Designing a minibinder against an AraC/XylS-type helix-turn-helix domain

The surface we want to cover is largely helical, with a mix of nonpolar and charged side chains and a few stretches of loop. It belongs to an HTH araC/xylS-type domain-containing protein from Mesorhizobium, and our binder is a miniprotein of 93 residues.

Target sequence: MERLFAAHVHMPPVRHYLRIGVAHAKRLIEGTSMPIIDIAMACGFLSPSHFAKCFRTFNGLSPQQCRATTPAWI

Starting binder: MLDALVKLGRNVAEGRVGYNAIIAFGEIIEALESNERFEGASEADKKNSARKIRSYMNSALKRLERQDGDSAENRRKMEQIEIIIELADRILA

Backbone model:
């Protein structure tokens, strides 16, 4: 079933866009050693505090906690 | 925002990077190609950033090949990096 944007999703367009950015950020946090602030900016967030709030909203933990619980790559 | 993306490309080229992180980077570059995320950036700025990212991705390929080009993990990463180069080339076209 194809999902139409905004009008047929149970999520406002802005919130959907933030979810996509946070999903990208999560994978970058898990797969790089790049500073979290740089990751947030690469994913389209201008405010570190707003990013952290959004990240926690969608993932249930802070970006810092996410990095702390990620297994080492070695 | 474009500067942060170029910095991420450098991190991919110079640092240890997970497979899923490379995929996420490619998805962000695809959004740059389509203008979904970077409405305020000029086409010249987008092309300048794509050139730098392409250069970093080529460096990443060379480094992965030297380290262990035969490993299945490195081959998967290199395949995704090649996709990113193709995306960058489309932005530059």
């Amino acid at each position: 079933m194809e999902r139409l944007f905004a009008a047929h999703v149970h999520m406002p367009p802005v919130r959907h866009y933030l979810r996509i950015g946070v999903a990208h950020a999560k994978r970058l946090i898990e797969g790089t050693s790049m500073p979290i602030i740089d990751i947030a900016m690469a994913c389209g967030f201008l405010s570190p505090s707003h990013f952290a709030k959004c990240f926690r909203t969608f993932n249930g933990l802070s970006p810092q906690q996410c990095r702390a619980t990620t297994p080492a790559w070695i | 925002m474009l500067d942060a993306l170029v910095k991420l490309g450098r991190n991919v080229a110079e640092g240890r990077v997970g497979y899923n992180a490379i995929i996420a980077f490619g998805e962000i570059i695809e959004a740059l190609e389509s203008n979904e995320r970077f409405e305020g950036a000029s086409e010249a700025d987008k092309k300048n950033s794509a050139r730098k990212i392409r250069s970093y991705m080529n460096s990443a390929l060379k480094r992965l090949e030297r380290q262990d080009g035969d490993s299945a993990e490195n081959r998967r990463k290199m395949e995704q990096i090649e996709i990113i180069i193709e995306l960058a080339d489309r932005i530059l076209a």

None of these binders has been made or tested, and every structure and binding effect here is computed.

At the start, the binder's first helix lies across target Leu28, Met34, Asp38, Met41 and Ala42. Its second helix runs along target His24, Arg27 and Leu28, while its loops reach target Tyr17, Gly31 and Trp73. Every mutation is in the binder, and each variant is built from and compared with the incumbent, the best design so far.

1. Does predicted binding rise after changing leucine 8 to isoleucine, alanine 21 to methionine, isoleucine 23 to valine and isoleucine 28 to methionine? No, it falls sharply, and no reliable complex emerges. Binder Leu8 and Ala21 both rest on target Leu28, binder Ile28 rests on target His24, and binder Ile23 only grazes target Arg27. All the replacements are nonpolar, so shape may be the trouble, but we cannot single one out.

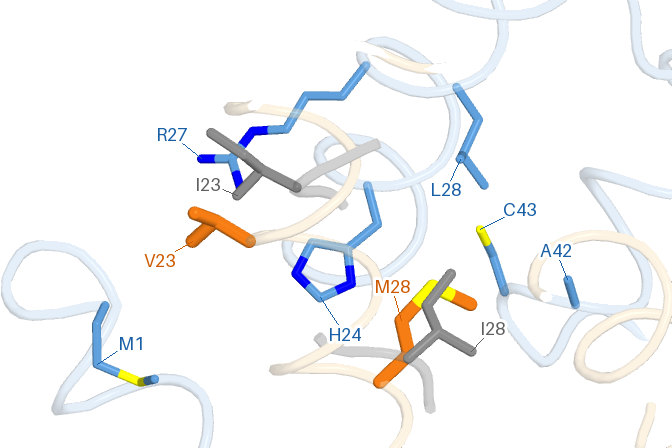
Isoleucine 28 to methionine and isoleucine 23 to valine near target His24, Arg27 and Leu28, with old side chains gray, new ones orange and target residues blue. Throughout, dashed lines are the polar contacts of just the one model drawn; the text follows the consensus of the predictions, so the two can differ.

2. Does leucine 8 to phenylalanine weaken predicted binding? Yes, severely. The ring keeps the leucine's contacts with target Leu28 and Met34 and adds target Thr32. Elsewhere some contacts appear, but binder Ala24 leaves target Leu28 and binder Arg16 leaves target Trp73. Perhaps the ring is too bulky for this spot on the first helix, though the contacts alone do not explain so large a drop.

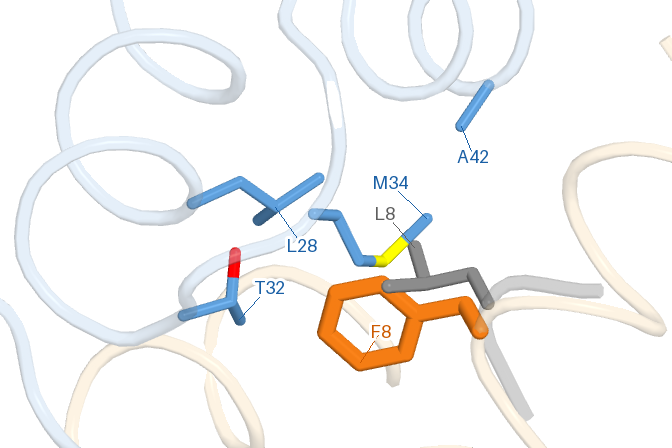
Leucine 8 to phenylalanine, with target Leu28, Thr32, Met34 and Ala42.

3. In what direction, if any, would glycine 18 to leucine, glutamate 27 to aspartate and arginine 37 to serine move predicted binding? Downward. Binder Leu18 keeps the backbone hydrogen bond to target Gly31 and adds packing there and on target Trp73. The shorter binder Asp27 keeps the salt bridge to target Arg27 but loses the hydrogen bond to target His24. Binder Ser37 gives up the arginine's contacts with target Tyr17, His24 and Cys43. These losses plausibly outweigh the new packing.

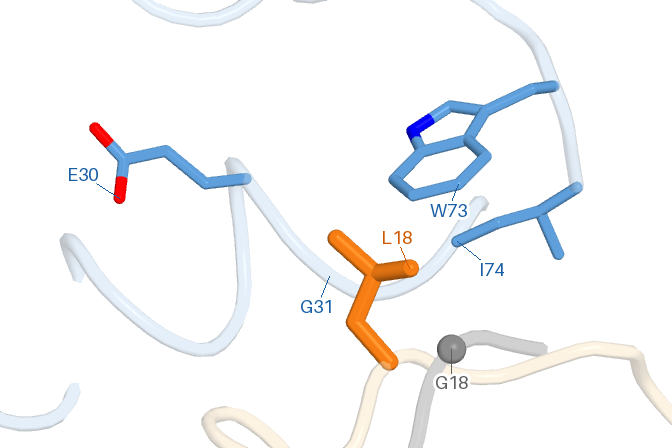
Glycine 18 to leucine, with target Glu30, Gly31 and Trp73.

4. Is binding predicted to rise after glutamate 27 to isoleucine? No, it plunges, and the binder finds no dependable position. Binder Glu27, on the second helix, hydrogen bonds to target His24 and forms a salt bridge with target Arg27. A hydrocarbon side chain can do neither, which probably accounts for the loss.

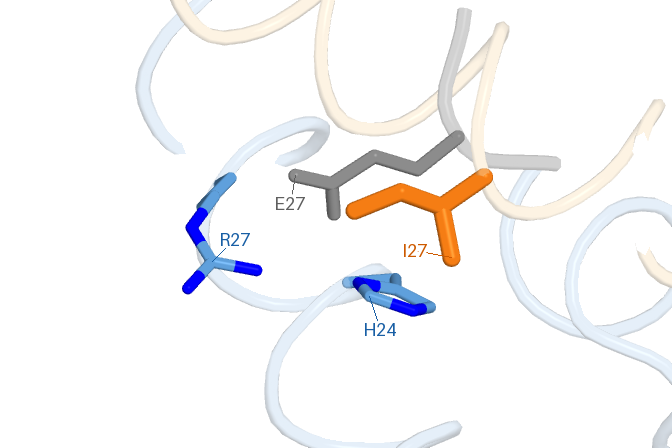
Glutamate 27 to isoleucine, with target His24 and Arg27.

5. Does asparagine 11 to tyrosine weaken predicted binding? No, it strengthens it, and this variant becomes the incumbent. Both side chains lie against target Met34 from the first helix, but an aromatic face is likely a better partner for methionine than a small amide. Binder Val17 also gains target Thr32, while binder Arg16 slips off target Trp73 and binder Ala24 off target Leu28.

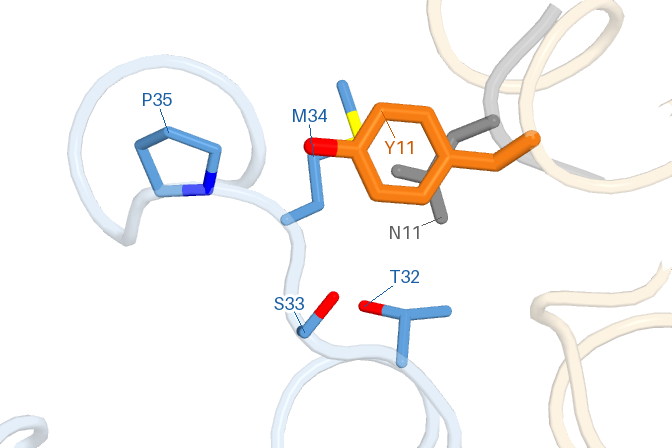
Asparagine 11 to tyrosine, with target Thr32, Ser33, Met34 and Pro35.

6. Which way, if at all, would alanine 24 to glycine, glutamate 27 to asparagine and arginine 37 to glutamine move predicted binding? Steeply downward, leaving no trustworthy complex. In the incumbent, all three positions touch target His24. Glycine removes a packing methyl group and tends to loosen a helix, and asparagine lacks the charge to pair with target Arg27. Any of the three could contribute.

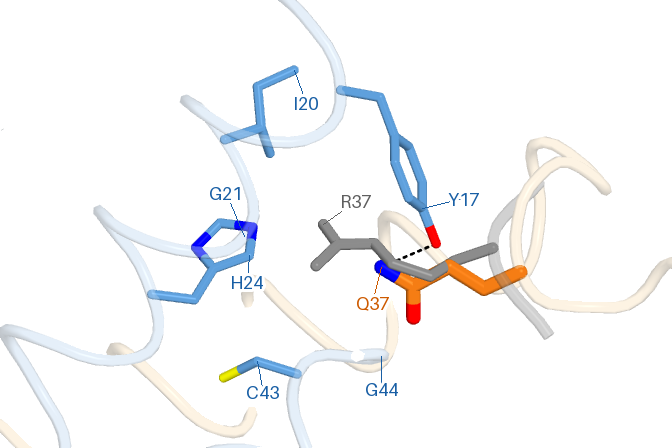
Arginine 37 to glutamine, with target Tyr17, His24 and Cys43.

7. Determine whether predicted binding rises after methionine 1 to leucine, leucine 8 to alanine and isoleucine 23 to leucine. It falls a long way. Binder Met1 lies on target Gly44 and Leu46, whereas leucine only brushes target Met41 and Ala42. Binder Ala8 still reaches target Met34 but not Leu28, and position 23 stays marginal. The backbone hydrogen bond from binder Gly18 to target Gly31 also disappears. Thinner nonpolar packing is a likely cause, despite new contacts elsewhere.

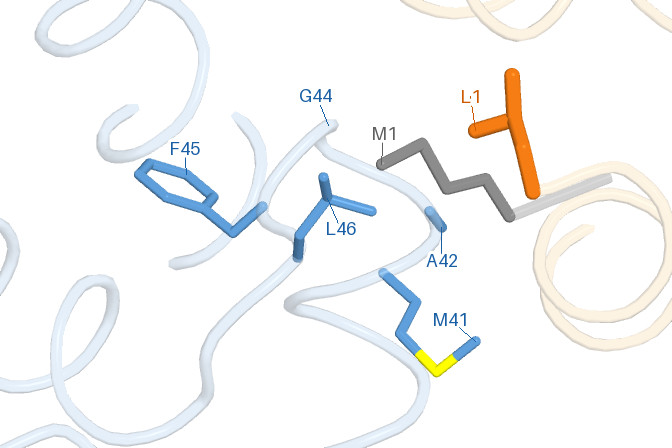
Methionine 1 to leucine, with target Met41, Ala42, Gly44 and Leu46.

8. Do leucine 8 to alanine, arginine 16 to glutamate, alanine 24 to leucine and glutamate 36 to arginine weaken predicted binding? Yes, greatly, and the docking becomes uncertain. The two charge reversals are at loop positions that hardly meet the target. The likelier suspects are the shrinking of binder Leu8, which covers target Leu28 and Met34, and the enlargement of binder Ala24, which sits against target His24 and Arg27.

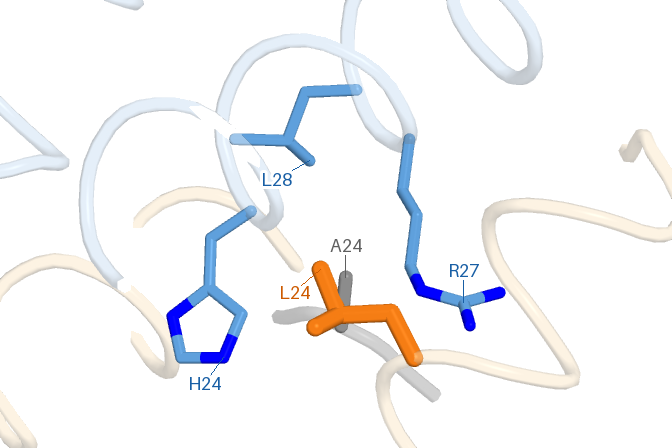
Alanine 24 to leucine, with target His24, Arg27 and Leu28.

9. Where would methionine 1 to lysine, glycine 15 to leucine, valine 17 to serine and alanine 24 to proline take predicted binding? Far downward, with no settled arrangement of the pair. Binder Gly15 has no steady contact, but binder Met1 and Val17 supply nonpolar packing on target Leu46 and Thr32, respectively. Proline also tends to disrupt a helix, here just where the binder meets target His24 and Arg27. The effects cannot be separated.

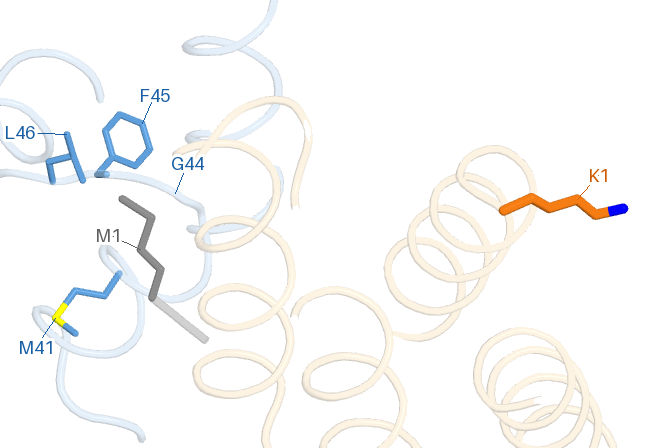
Methionine 1 to lysine, with the variant laid onto the earlier design's pose beside target Met41, Gly44 and Leu46.

10. Does predicted binding rise after leucine 5 to valine, lysine 7 to glutamine, glycine 18 to isoleucine and glutamate 27 to arginine? No, it drops heavily, and no convincing complex forms. Binder Leu5 touches target Ala42, and binder Gly18 bonds to the backbone of target Gly31. Charge may matter more: glutamine cannot keep binder Lys7's salt bridge to target Asp38, and the new arginine would face the like-charged target Arg27.

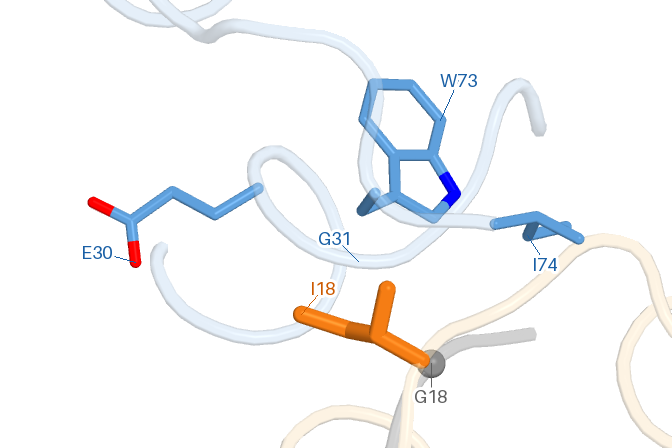
Glycine 18 to isoleucine, with the variant laid onto the earlier design's pose beside target Glu30, Gly31 and Trp73.

11. Do leucine 5 to isoleucine, leucine 8 to isoleucine, alanine 21 to leucine and glutamate 27 to glycine weaken predicted binding? Yes, drastically, and the binder's placement is unresolved. The first three reshape the packing over target Ala42, Met34, Leu28 and Gly31. Glycine removes the side chain that holds target His24 and Arg27, and variant 4 suggests that losing this glutamate could be enough.

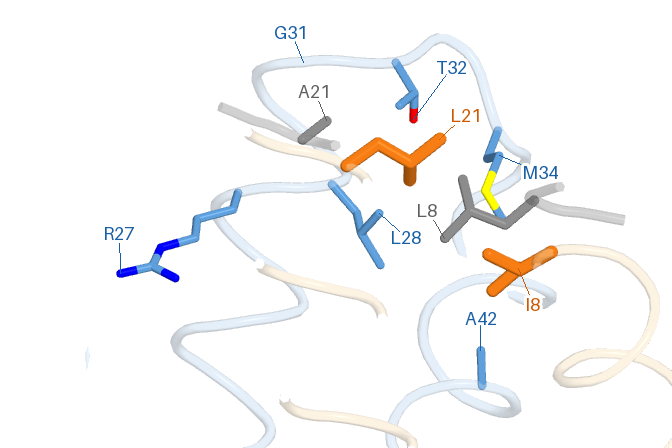
Leucine 8 to isoleucine and alanine 21 to leucine, with target Leu28, Gly31 and Met34.

12. In what direction, if any, would leucine 5 to phenylalanine, asparagine 20 to lysine, alanine 24 to glycine and isoleucine 28 to threonine move predicted binding? Sharply downward, again without a reliable complex. Phenylalanine may crowd target Ala42, and lysine brings positive charge near target Arg27, which the asparagine only skims. Glycine and threonine both reduce the nonpolar surface offered to target His24. Each is a plausible contributor.

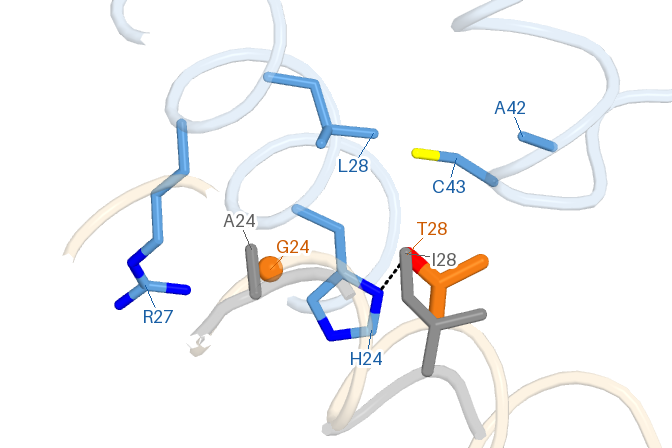
Isoleucine 28 to threonine and alanine 24 to glycine, with target His24, Arg27 and Leu28.

13. Is binding expected to rise after isoleucine 28 to asparagine? No, it falls steeply, and the binder has no dependable position. Binder Ile28 presses against target His24 from the second helix. A small polar amide probably fills that space poorly and is costly to bury without a good hydrogen-bonding partner.

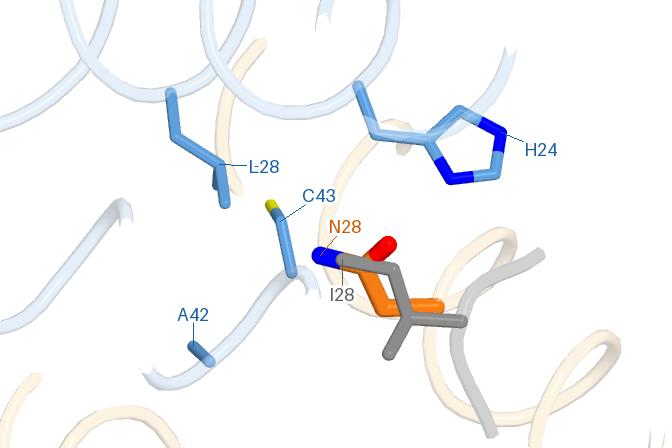
Isoleucine 28 to asparagine, with target His24, Leu28, Ala42 and Cys43.

14. Do tyrosine 11 to tryptophan, glutamate 27 to valine and arginine 37 to tryptophan weaken predicted binding? Yes, by a wide margin, leaving no credible docking. Larger rings replace the tyrosine on target Met34 and the arginine bonded to target His24. Valine, like isoleucine before it, cannot make polar bonds to target His24 and Arg27, so we learn little about either tryptophan.

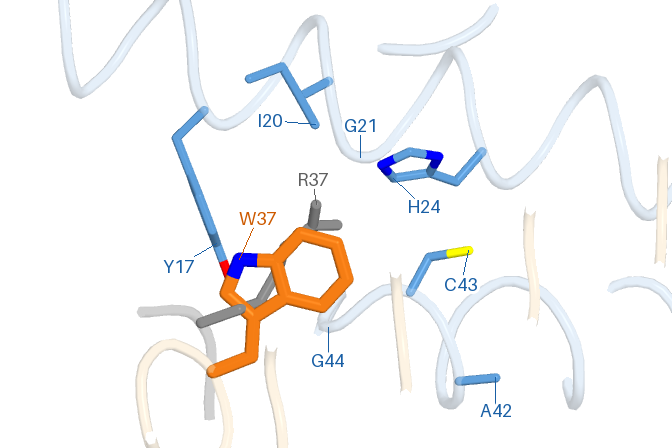
Arginine 37 to tryptophan, with target Tyr17, His24 and Cys43.

15. Which way, if at all, would glycine 18 to asparagine, glutamate 36 to asparagine, arginine 37 to proline and glutamate 39 to histidine move predicted binding? Upward, and all four loop mutations enter the incumbent. Binder Asn18 keeps the backbone bond to target Gly31 and adds packing there and on target Trp73. Binder Pro37 trades the hydrogen bond to target His24 for contact with the ring of target Tyr17. Binder Asn36 and His39 make no lasting contact. The added packing may help, although leucine at position 18 makes the same contacts in variant 3, so no single mutation gets the credit.

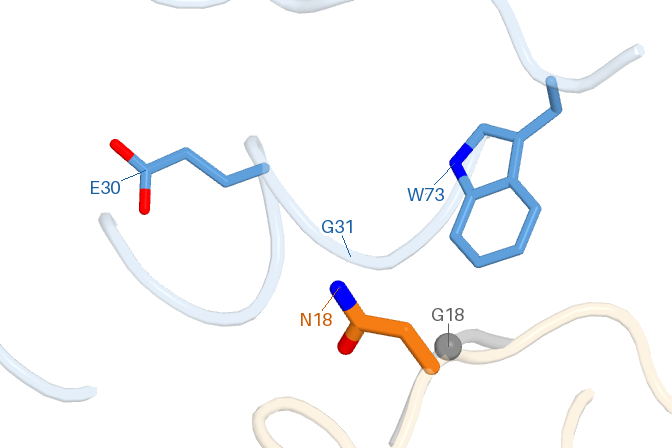
Glycine 18 to asparagine, with target Glu30, Gly31 and Trp73.

16. Does predicted binding rise after valine 17 to alanine, isoleucine 23 to serine and glycine 26 to alanine? Yes, it does, and all three are carried forward. Binder Ser23 hydrogen bonds to target Arg27, which isoleucine only grazes. Binder Ala26 stays clear of the target but may steady the second helix. Binder Ala17 gives up valine's packing on target Thr32, and binder Ala24 loses a contact with target Leu28. The hydrogen bond is an attractive explanation, though it is not tested alone.

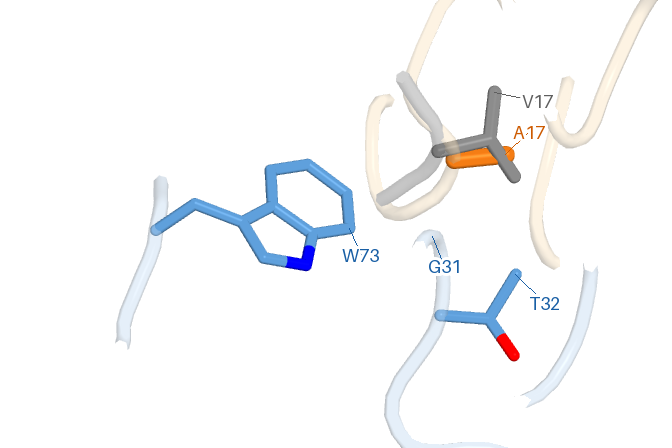
Valine 17 to alanine, with target Gly31, Thr32 and Trp73.

17. Does isoleucine 28 to histidine weaken predicted binding? Yes, it does. Histidine keeps the packing on target His24, adds target Cys43, and hydrogen bonds to target His24 and the backbone of target Ala42. Binder Asn20 also gains a bond to target Arg27. Yet binder Glu27 loses its own bond to target His24. That loss, or the cost of burying a polar ring, may outweigh the extra contacts.

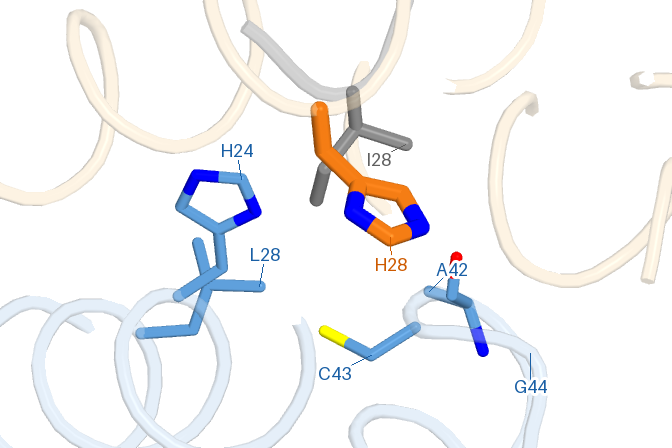
Isoleucine 28 to histidine, with target His24, Ala42 and Cys43.

18. In what direction, if any, would leucine 8 to glutamine, tyrosine 11 to threonine, arginine 16 to glutamine and glutamate 27 to arginine move predicted binding? Far downward, with no trustworthy complex. Binder Arg16 is peripheral, but the first two mutations put polar groups over target Leu28 and Met34, and the fourth sets a positive charge against target Arg27. Both the nonpolar patch and the salt bridge probably suffer.

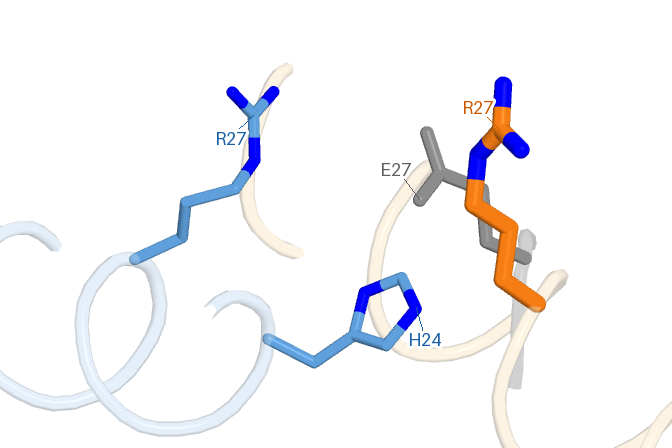
Glutamate 27 to arginine, with target His24 and Arg27.

The best design is variant 16, which also carries the mutations of variants 5 and 15. It is predicted to bind far better than the starting binder, and its modelled interface is a confident one.

Final binder: MLDALVKLGRYVAEGRANYNAISAFAEIIEALESNNPFHGASEADKKNSARKIRSYMNSALKRLERQDGDSAENRRKMEQIEIIIELADRILA

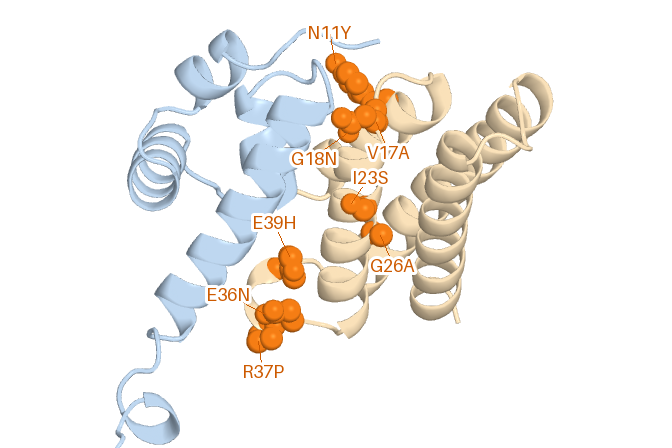
The whole final complex, with the target pale blue, the binder pale orange and side chains that differ from the start as orange spheres.

So what does this target want? Over target Leu28 and Met34, the predictions favor leucine at binder position 8, with tyrosine at position 11 also covering the methionine. Beside them, binder Lys7 pairs with target Asp38, while binder Met1, Ala4 and Leu5 cover target Met41, Ala42 and Gly44.

At target His24 and Arg27, they favor glutamate at binder position 27, long enough to bond to both, and nonpolar isoleucine at position 28. Small residues complete this face, with alanine at binder positions 21 and 24 and a hydrogen-bonding serine at 23, though the evidence for these comes from combined mutations. At the edges, binder Asn18 meets target Gly31 and Trp73, and binder Phe38 supplies the final design's contact with target Tyr17.

The predictions argue against removing or reversing the charge of binder Glu27, resizing binder Leu8, or making binder Ile28 polar, even when the replacement makes more contacts.